The target is a protein containing an AsnC/Lrp transcription regulator ligand binding domain, from unclassified Candidatus Bathyarchaeota.

Target sequence: MTVAYVLAKVEAGKDEEVLKEVKKISGVQYAVPTYGMFDLHVEASFDTMDELDQFVFEKIRRIHGIRETVTLVAFRGI

Starting nanobody, numbered sequentially along the chain: QVQLVESGGGLAQAGGSLRLSCAASGRIDDTYVMAWFRQPPGKEREFVAAGLWLVDITYYADSVKGRFTISRDNAKNTVYLQMNSLKPEDTAVYYCAASRIEIEVRLDEADYWGQGTQVTVSS

In silico complex, binder last:
């Protein structure tokens, strides 16, 4: 199992829309607003690295209102 | 270049505590993600905790949430893992890792690794 921890900057006024769209993505365990340099914190987990890569580079970045992301990828123990 | 040296491992009783240290030589600052991994006997290395100090966010594996705390000193050259409520399944070699912050950071493939410190928890 692999985990992605995503921090995202979101366009002003798009926070609720982005949060709703992120929560629809398969593998997302939770998503919450954050304070500081980033606006959104997402945790998602996947069975394969291919699924995780699709999440990071395609699915989350295609959401309207997401500007910049930093993603930490790790293997979880069972 | 960055060198990481772990210390503070040893033998503990179940329910006990240990504090691991990771001393960094070289240029470790807020632009790095610092992480702890562990390798239990006969198993693959697994993620334990990470600190993204630029935004003051920490991450934990589910198995250690509420028991372990990652932190660092004011000089930003030593990272700690406070391990409380230790269990026999926490027995492992613990590794410190560091990676520069980028768009994607694969913590399992970090830029720098320490040589590890043994933690043994008896029942």
């Amino acid at each position: 199992m692999t985990v992605a921890y995503v921090l995202a900057k979101v366009e002003a006024g798009k926070d609720e829309e982005v949060l709703k769209e992120v929560k629809k993505i398969s593998g997302v365990q939770y998503a919450v607003p954050t304070y500081g340099m980033f606006d959104l914190h997402v945790e998602a987990s996947f069975d394969t690295m291919d699924e995780l890569d699709q999440f990071v580079f395609e699915k989350i970045r295609r959401i309207h209102g997401i500007r910049e992301t930093v993603t930490l990828v790790a293997f979880r123990g069972i | 270049q960055v060198q990481l040296v772990e210390s503070g491992g040893g033998l503990a009783q179940a329910g006990g505590s240990l504090r691991l240290s990771c001393a960094a030589s070289g240029r470790i600052d807020d632009t790095y993600v610092m992480a702890w991994f562990r390798q239990p006997p006969g198993k693959e290395r697994e993620f334990v905790a990470a600190g993204l100090w630029l935004v003051d966010i920490t991450y934990y594996a589910d198995s250690v949430k509420g028991r372990f705390t990652i932190s660092r000193d004011n000089a930003k050259n030593t990272v700690y893992l406070q391990m409380n409520s230790l269990k026999p399944e926490d027995t492992a070699v613990y590794y410190c890792a560091a990676s520069r912050i980028e768009i994607e950071v694969r913590l399992d493939e970090a830029d720098y690794w320490g040589q590890g410190t043994q933690v043994t928890v008896s029942s």

All structures and binding outcomes here are computed predictions, with no measurements behind them.

Q: How does the binder mutation Tyr59Lys change binding?

A: It erodes predicted binding. Tyr59, in CDR2, rests against the target's Tyr5, His41 and Leu72, whereas the lysine variant cannot be placed reliably. A flexible, charged chain is probably a poor substitute for the ring on this strand surface.

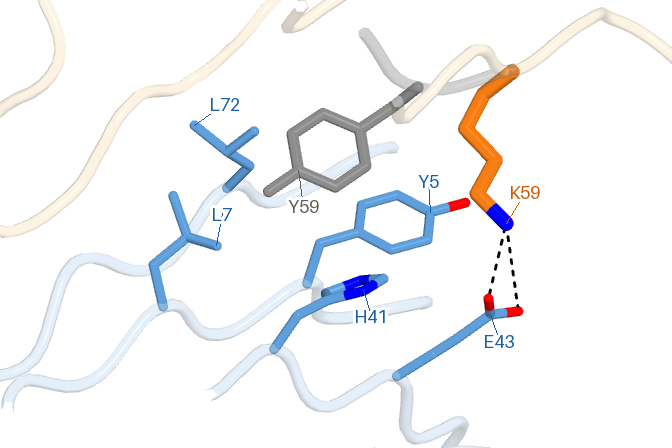
Tyr59Lys near the target's Tyr5, His41 and Leu72, with the old side chain gray, the new one orange and target residues blue. These views use one predicted model apiece and draw its polar contacts as dashes; the text follows the consensus of the predictions, so the two can differ.

Q: Does binding get worse or better with Glu102Pro, in CDR3?

A: Worse, the prediction says. Glu102 only grazes the target's Val70, so its contacts do not explain the loss. With proline, the binder's position is uncertain.

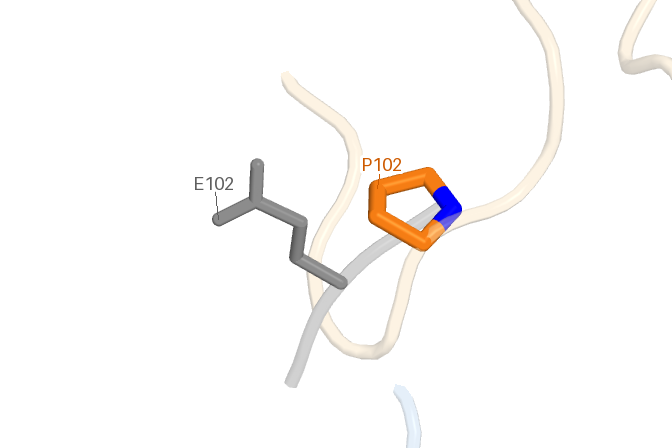
Glu102Pro, with no target residue close enough to draw.

Q: Is pairing Tyr59Asn with Ile103Thr likely to be harmful?

A: Yes, it is predicted to be, and no dependable complex emerges. Asparagine removes the ring at 59. Ile103, in CDR3, hydrogen-bonds to the target's Thr71 backbone to backbone, which threonine could in principle also do. Their separate effects are unknown.

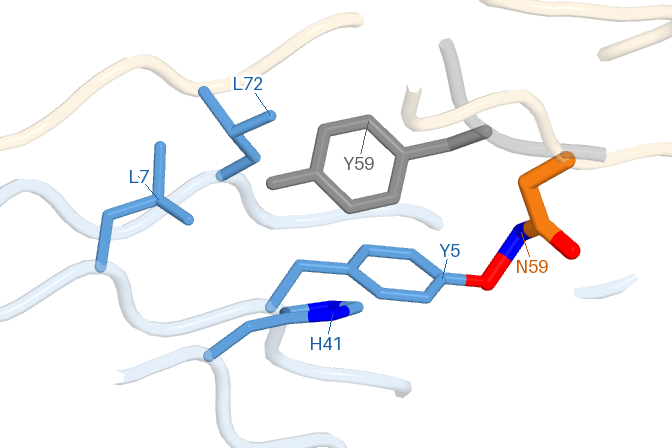
Tyr59Asn beside the target's Tyr5, Leu7, His41 and Leu72.

Q: A colleague thinks Tyr59Asn with Arg106Ala binds more poorly than the current lead. Is that true?

A: The prediction sides with your colleague, and the docking is unresolved. Besides losing the ring, the binder gives up CDR3's Arg106, which touches the target's Met49 and forms a salt bridge with its Asp53. This round cannot apportion the blame.

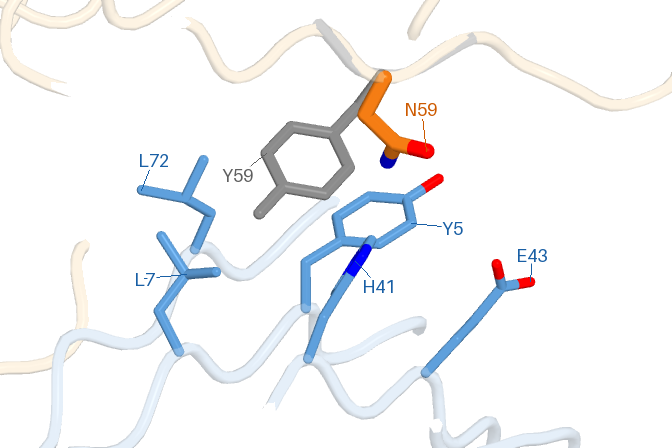
Tyr59Asn, overlaid on the earlier pose, near the target's Tyr5, His41 and Leu72.

Q: Hypothetically, would Ile101Phe plus Asp108Trp make the binder worse or better?

A: Neither, as modelled, so the current lead stays. In CDR3, Ile101 meets the target's Val70, while Asp108 lies against Ala74 and Phe75 and hydrogen-bonds to the latter's backbone. The variant's placement is too doubtful to show what the larger rings do.

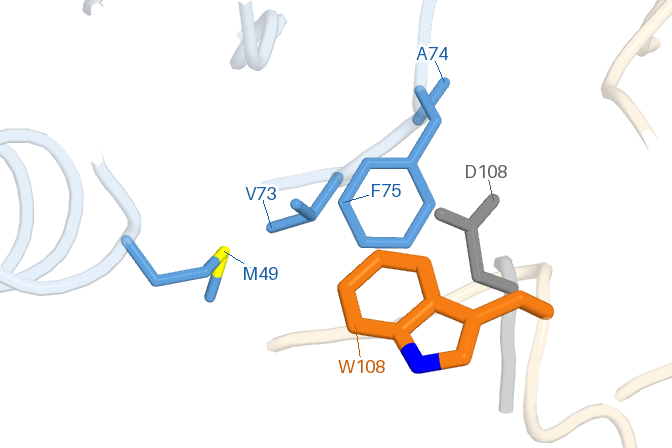
Asp108Trp beside the target's Met49, Val73, Ala74 and Phe75.

Q: Claim: Glu102Tyr binds better than the current lead. Agree or disagree?

A: Disagree; it is predicted to bind worse, with no trustworthy pose. Two very different replacements now cost something at a position that hardly reaches the target. Glu102 may help shape the loop, but the contacts cannot tell us.

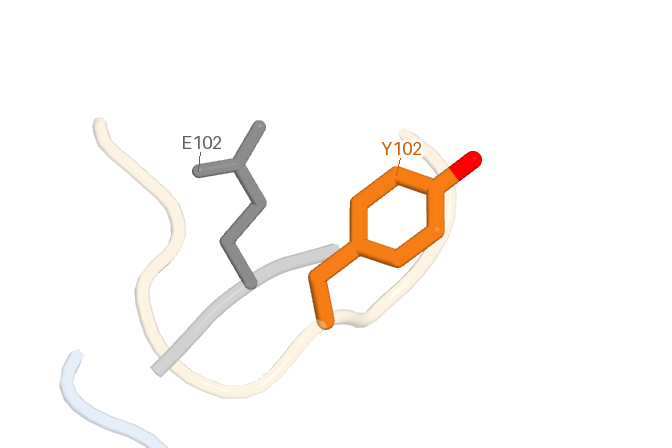
Glu102Tyr, with no target residue within drawing range.

Q: Briefly, what do Leu52Lys and Arg106Lys together do to binding?

A: They weaken it in the model, leaving the arrangement unclear. Leu52, in CDR2, sits against the target's Leu7, a greasy neighbor that may not suit a charge. Lysine at 106 keeps the positive charge but changes its geometry. Either could contribute.

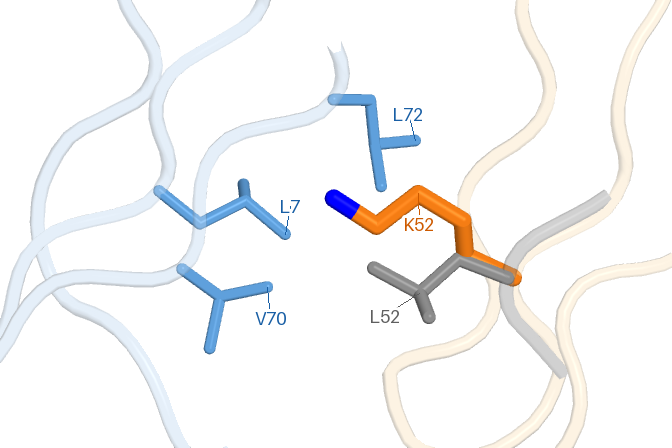
Leu52Lys, overlaid on the earlier pose, near the target's Leu7, Val70 and Leu72.

Q: Can you tell me whether Arg106Tyr makes binding worse or better?

A: Neither, by prediction, and it is not kept. Tyrosine trades the Met49 contact and Asp53 salt bridge for packing against the target's Val73, and the binder's Ile101 loses touch with Val70. The salt bridge therefore looks replaceable.

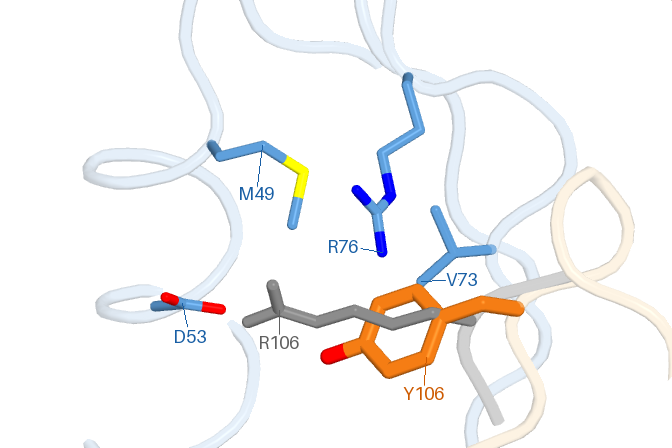
Arg106Tyr among the target's Met49, Asp53, Val73 and Arg76.

Q: Are Tyr59Leu and Leu107Phe together likely to hurt binding?

A: Yes, harm is expected, and the model settles on no clear complex. Leucine at 59 is hydrophobic but lacks the flat ring. Leu107, in CDR3, pairs its backbone with the target's Val73 and leans on Ala74, where phenylalanine might be too bulky. Neither mutation is tested alone.

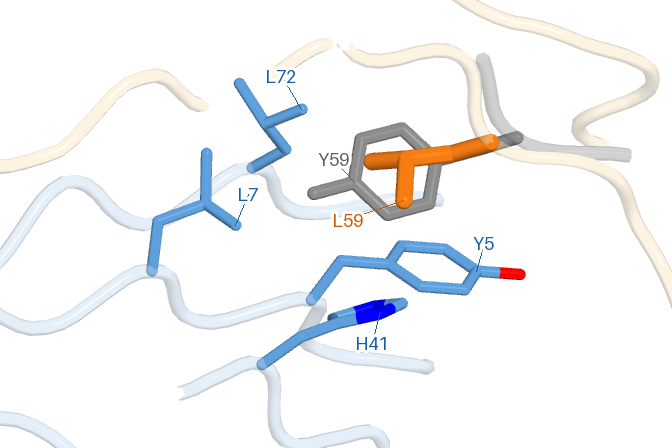
Tyr59Leu beside the target's Tyr5, Leu7, His41 and Leu72.

Q: Is my colleague right that Leu54Asn with Leu107Phe binds more poorly than the current lead?

A: Yes, according to the prediction, which offers no firm placement. Leu54, in CDR2, makes a nonpolar contact with the target's Met37, for which asparagine is less suited. Phe107 appears in both this setback and the last, which raises suspicion without isolating it.

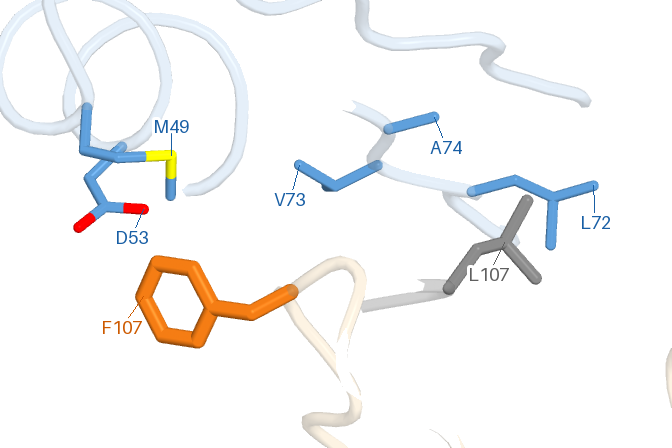
Leu107Phe, overlaid on the earlier pose, near the target's Leu72, Val73 and Ala74.

Q: Suppose we make Tyr59Gly. Would the binder be worse or better?

A: Worse, as computed, and its position is again uncertain. Glycine leaves no side chain to cover the target's Tyr5, His41 and Leu72. Since every replacement at 59 has accompanied a loss, the tyrosine ring is probably an anchor.

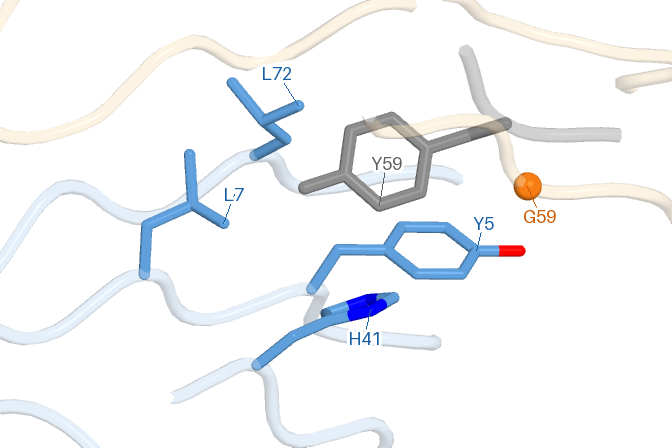
Tyr59Gly beside the target's Tyr5, Leu7, His41 and Leu72.

Q: Claim: Leu52Pro improves on the current lead. Agree or disagree?

A: Disagree; predicted binding is about equal, so the starting design remains the lead. Proline makes no lasting contact, and the binder's Leu54 leaves the target's Met37. However, the binder's Trp53 now reaches Leu7, Val70 and Leu72, apparently compensating with another hydrophobic group.

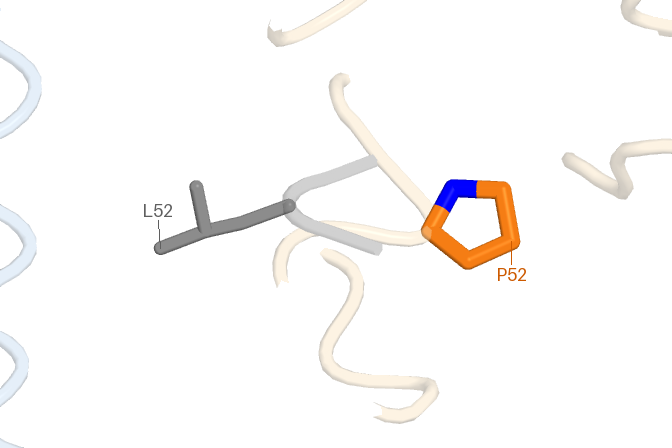
Leu52Pro, with the old binder overlaid on the new pose and no target residue near enough to draw.

Q: In short, how do Ile103His and Asp108Asn together change binding?

A: They boost predicted binding greatly, and this becomes the current lead. His103 keeps the backbone pairing with the target's Thr71 and adds a hydrogen bond to the backbone of Thr69. Asn108 sheds a negative charge while keeping the packing and hydrogen bond to Phe75, though not the Ala74 contact. The binder's framework Glu46 also reaches Phe75. The added bond may secure CDR3 along the target's strand, but the credit belongs to the pair.

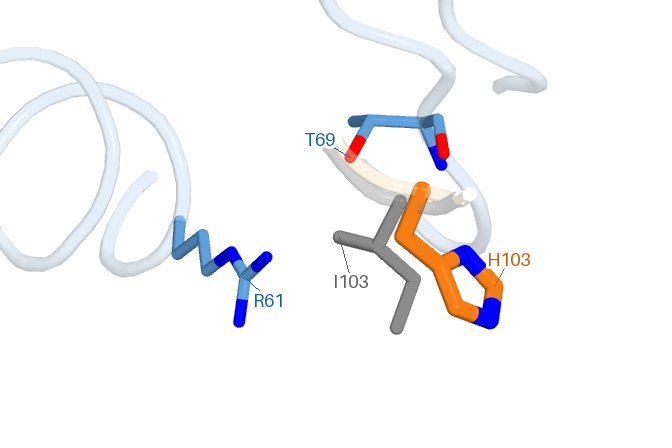
Ile103His beside the target's Arg61 and Thr69.

Q: Does binding get worse or better with Glu104Tyr?

A: Better, the model says, and we carry it forward. Glu104, in CDR3, lies on the target's Phe57 and Val73 with its negative charge close to that of Asp53. Tyrosine keeps the packing, extends it to Val56 and Thr71, and hydrogen-bonds to Asp53. The binder's Arg106 and Leu107 also gain contacts, with Val73 and Leu72 respectively. Relieving repulsion while filling a hydrophobic site plausibly explains the gain.

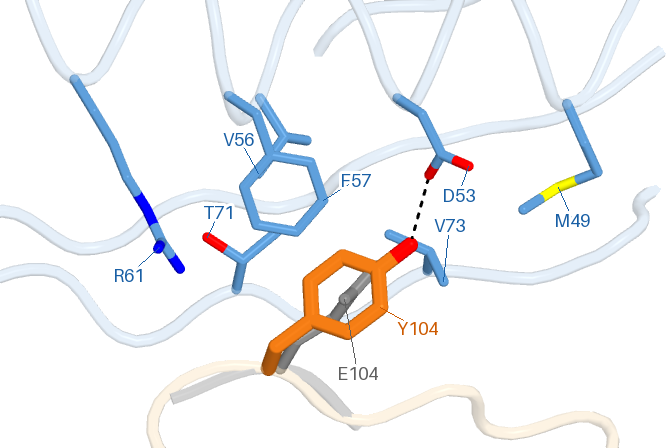
Glu104Tyr among the target's Asp53, Val56, Phe57, Thr71 and Val73.

Q: Is Tyr104Asn likely to be harmful?

A: Yes, the predicted loss is large. Asparagine only brushes the target's Val56, Phe57 and Thr71, and the Val73 contact and Asp53 hydrogen bond disappear. Being uncharged is apparently not enough; this site between helix and strand seems to need nonpolar bulk.

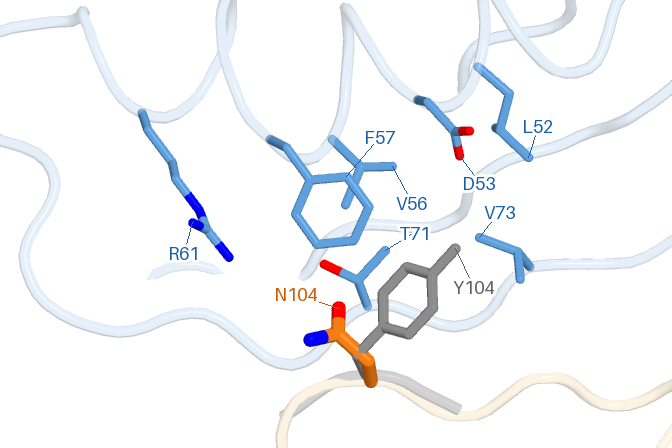
Tyr104Asn among the target's Asp53, Val56, Phe57, Thr71 and Val73.

Q: My colleague expects Leu107Pro to bind more poorly than the current lead. Do you?

A: Yes, far more poorly in the prediction, with no credible docking. Leu107 covers the target's Leu72 and Ala74 and pairs with the backbone of Val73. Proline lacks an amide hydrogen and restricts the chain, so it probably disrupts that pairing as well as the packing.

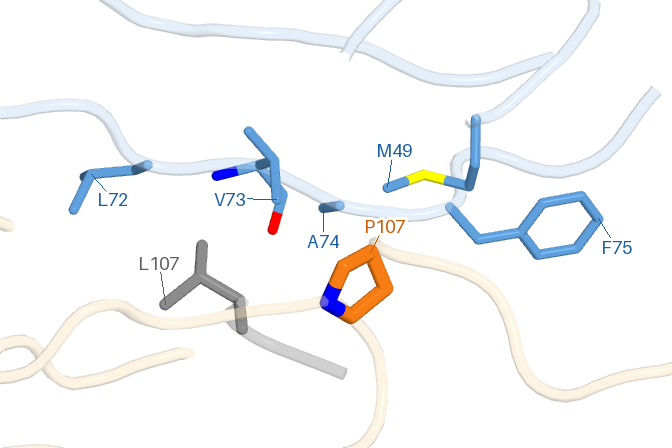
Leu107Pro, overlaid on the earlier pose, near the target's Leu72, Val73 and Ala74.

Q: Hypothetically, would Ile57Val, in CDR2, make the binder worse or better?

A: Neither, as computed, and isoleucine stays. It presses on the target's Leu7, whereas the shorter valine only skims Leu7 and His41. Close packing here seems to matter little.

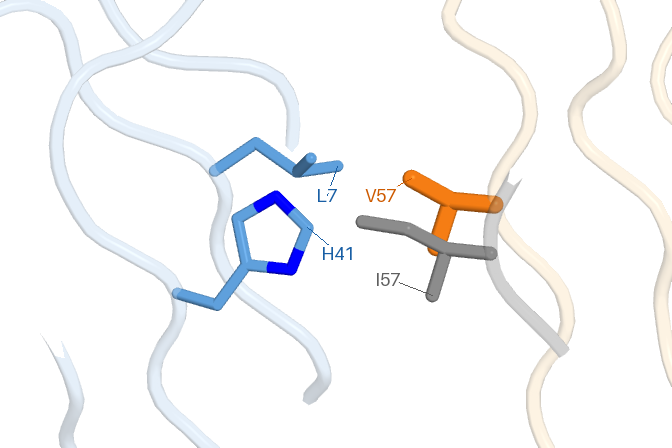
Ile57Val beside the target's Leu7 and His41.

Q: Claim: Val55Phe with Tyr104Leu binds better than the current lead. Agree or disagree?

A: Agree, it is predicted to bind better, and both mutations are kept. In CDR2, Phe55 retains valine's contacts with the target's Met37 and Phe38 and adds Val70. Leu104 gives up the Asp53 hydrogen bond but still packs against Val56, Phe57, Thr71 and Val73, so that bond looks dispensable. Elsewhere, the binder's Glu44 gains Phe75 and its Leu52 gains Leu72, while its Phe47 loses Arg76 and its Leu54 loses Met37. Broader hydrophobic coverage may be the reason, though neither mutation can be credited alone.

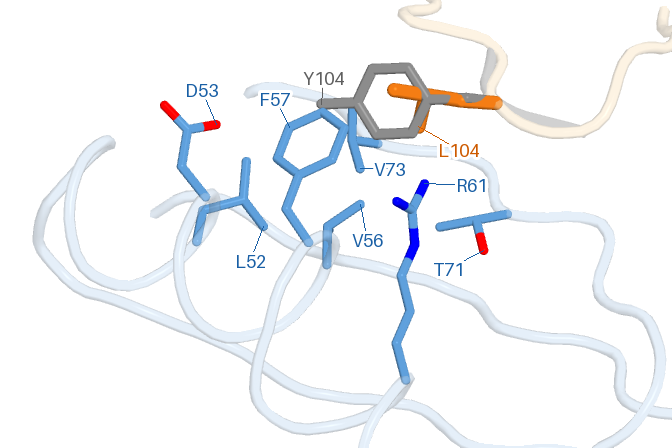
Tyr104Leu among the target's Asp53, Val56, Phe57, Thr71 and Val73.

The best design carries Val55Phe, Ile103His, Glu104Leu and Asp108Asn. It is predicted to bind far better than the start, with a confidently modelled interface.

Final sequence: QVQLVESGGGLAQAGGSLRLSCAASGRIDDTYVMAWFRQPPGKEREFVAAGLWLFDITYYADSVKGRFTISRDNAKNTVYLQMNSLKPEDTAVYYCAASRIEHLVRLNEADYWGQGTQVTVSS

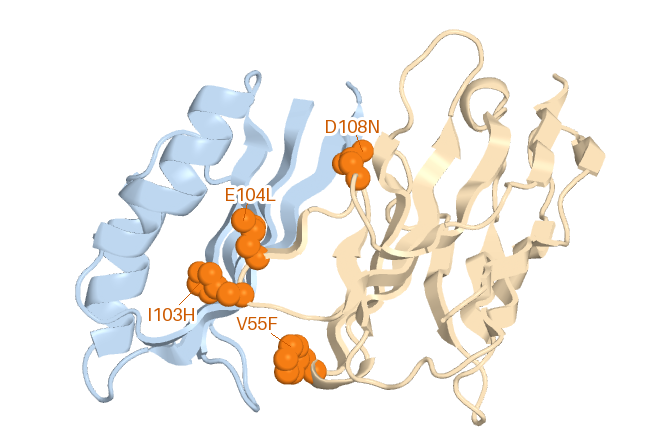
The final complex, with the target pale blue, the binder pale orange and side chains differing from the start as orange spheres.

What does this target want? The predictions favor a CDR3 that runs along its strand, with binder residues 103, 105 and 107 pairing backbones with the target's Thr71 and Val73. They favor a sizable hydrophobic side chain at binder position 104, leucine or tyrosine, against the target's Val56 and Phe57. His103 and Asn108 are favored as a pair, hydrogen-bonding to the target's Thr69 and Phe75. In CDR2, they favor Tyr59 over the target's Tyr5, His41 and Leu72, while Phe55, adopted together with Leu104, covers Met37, Phe38 and Val70.

Binder positions 52, 57 and 106 tolerate some change. The predictions discourage replacing Tyr59 or Glu102, putting proline at 107, or leaving an acidic or small polar side chain at 104.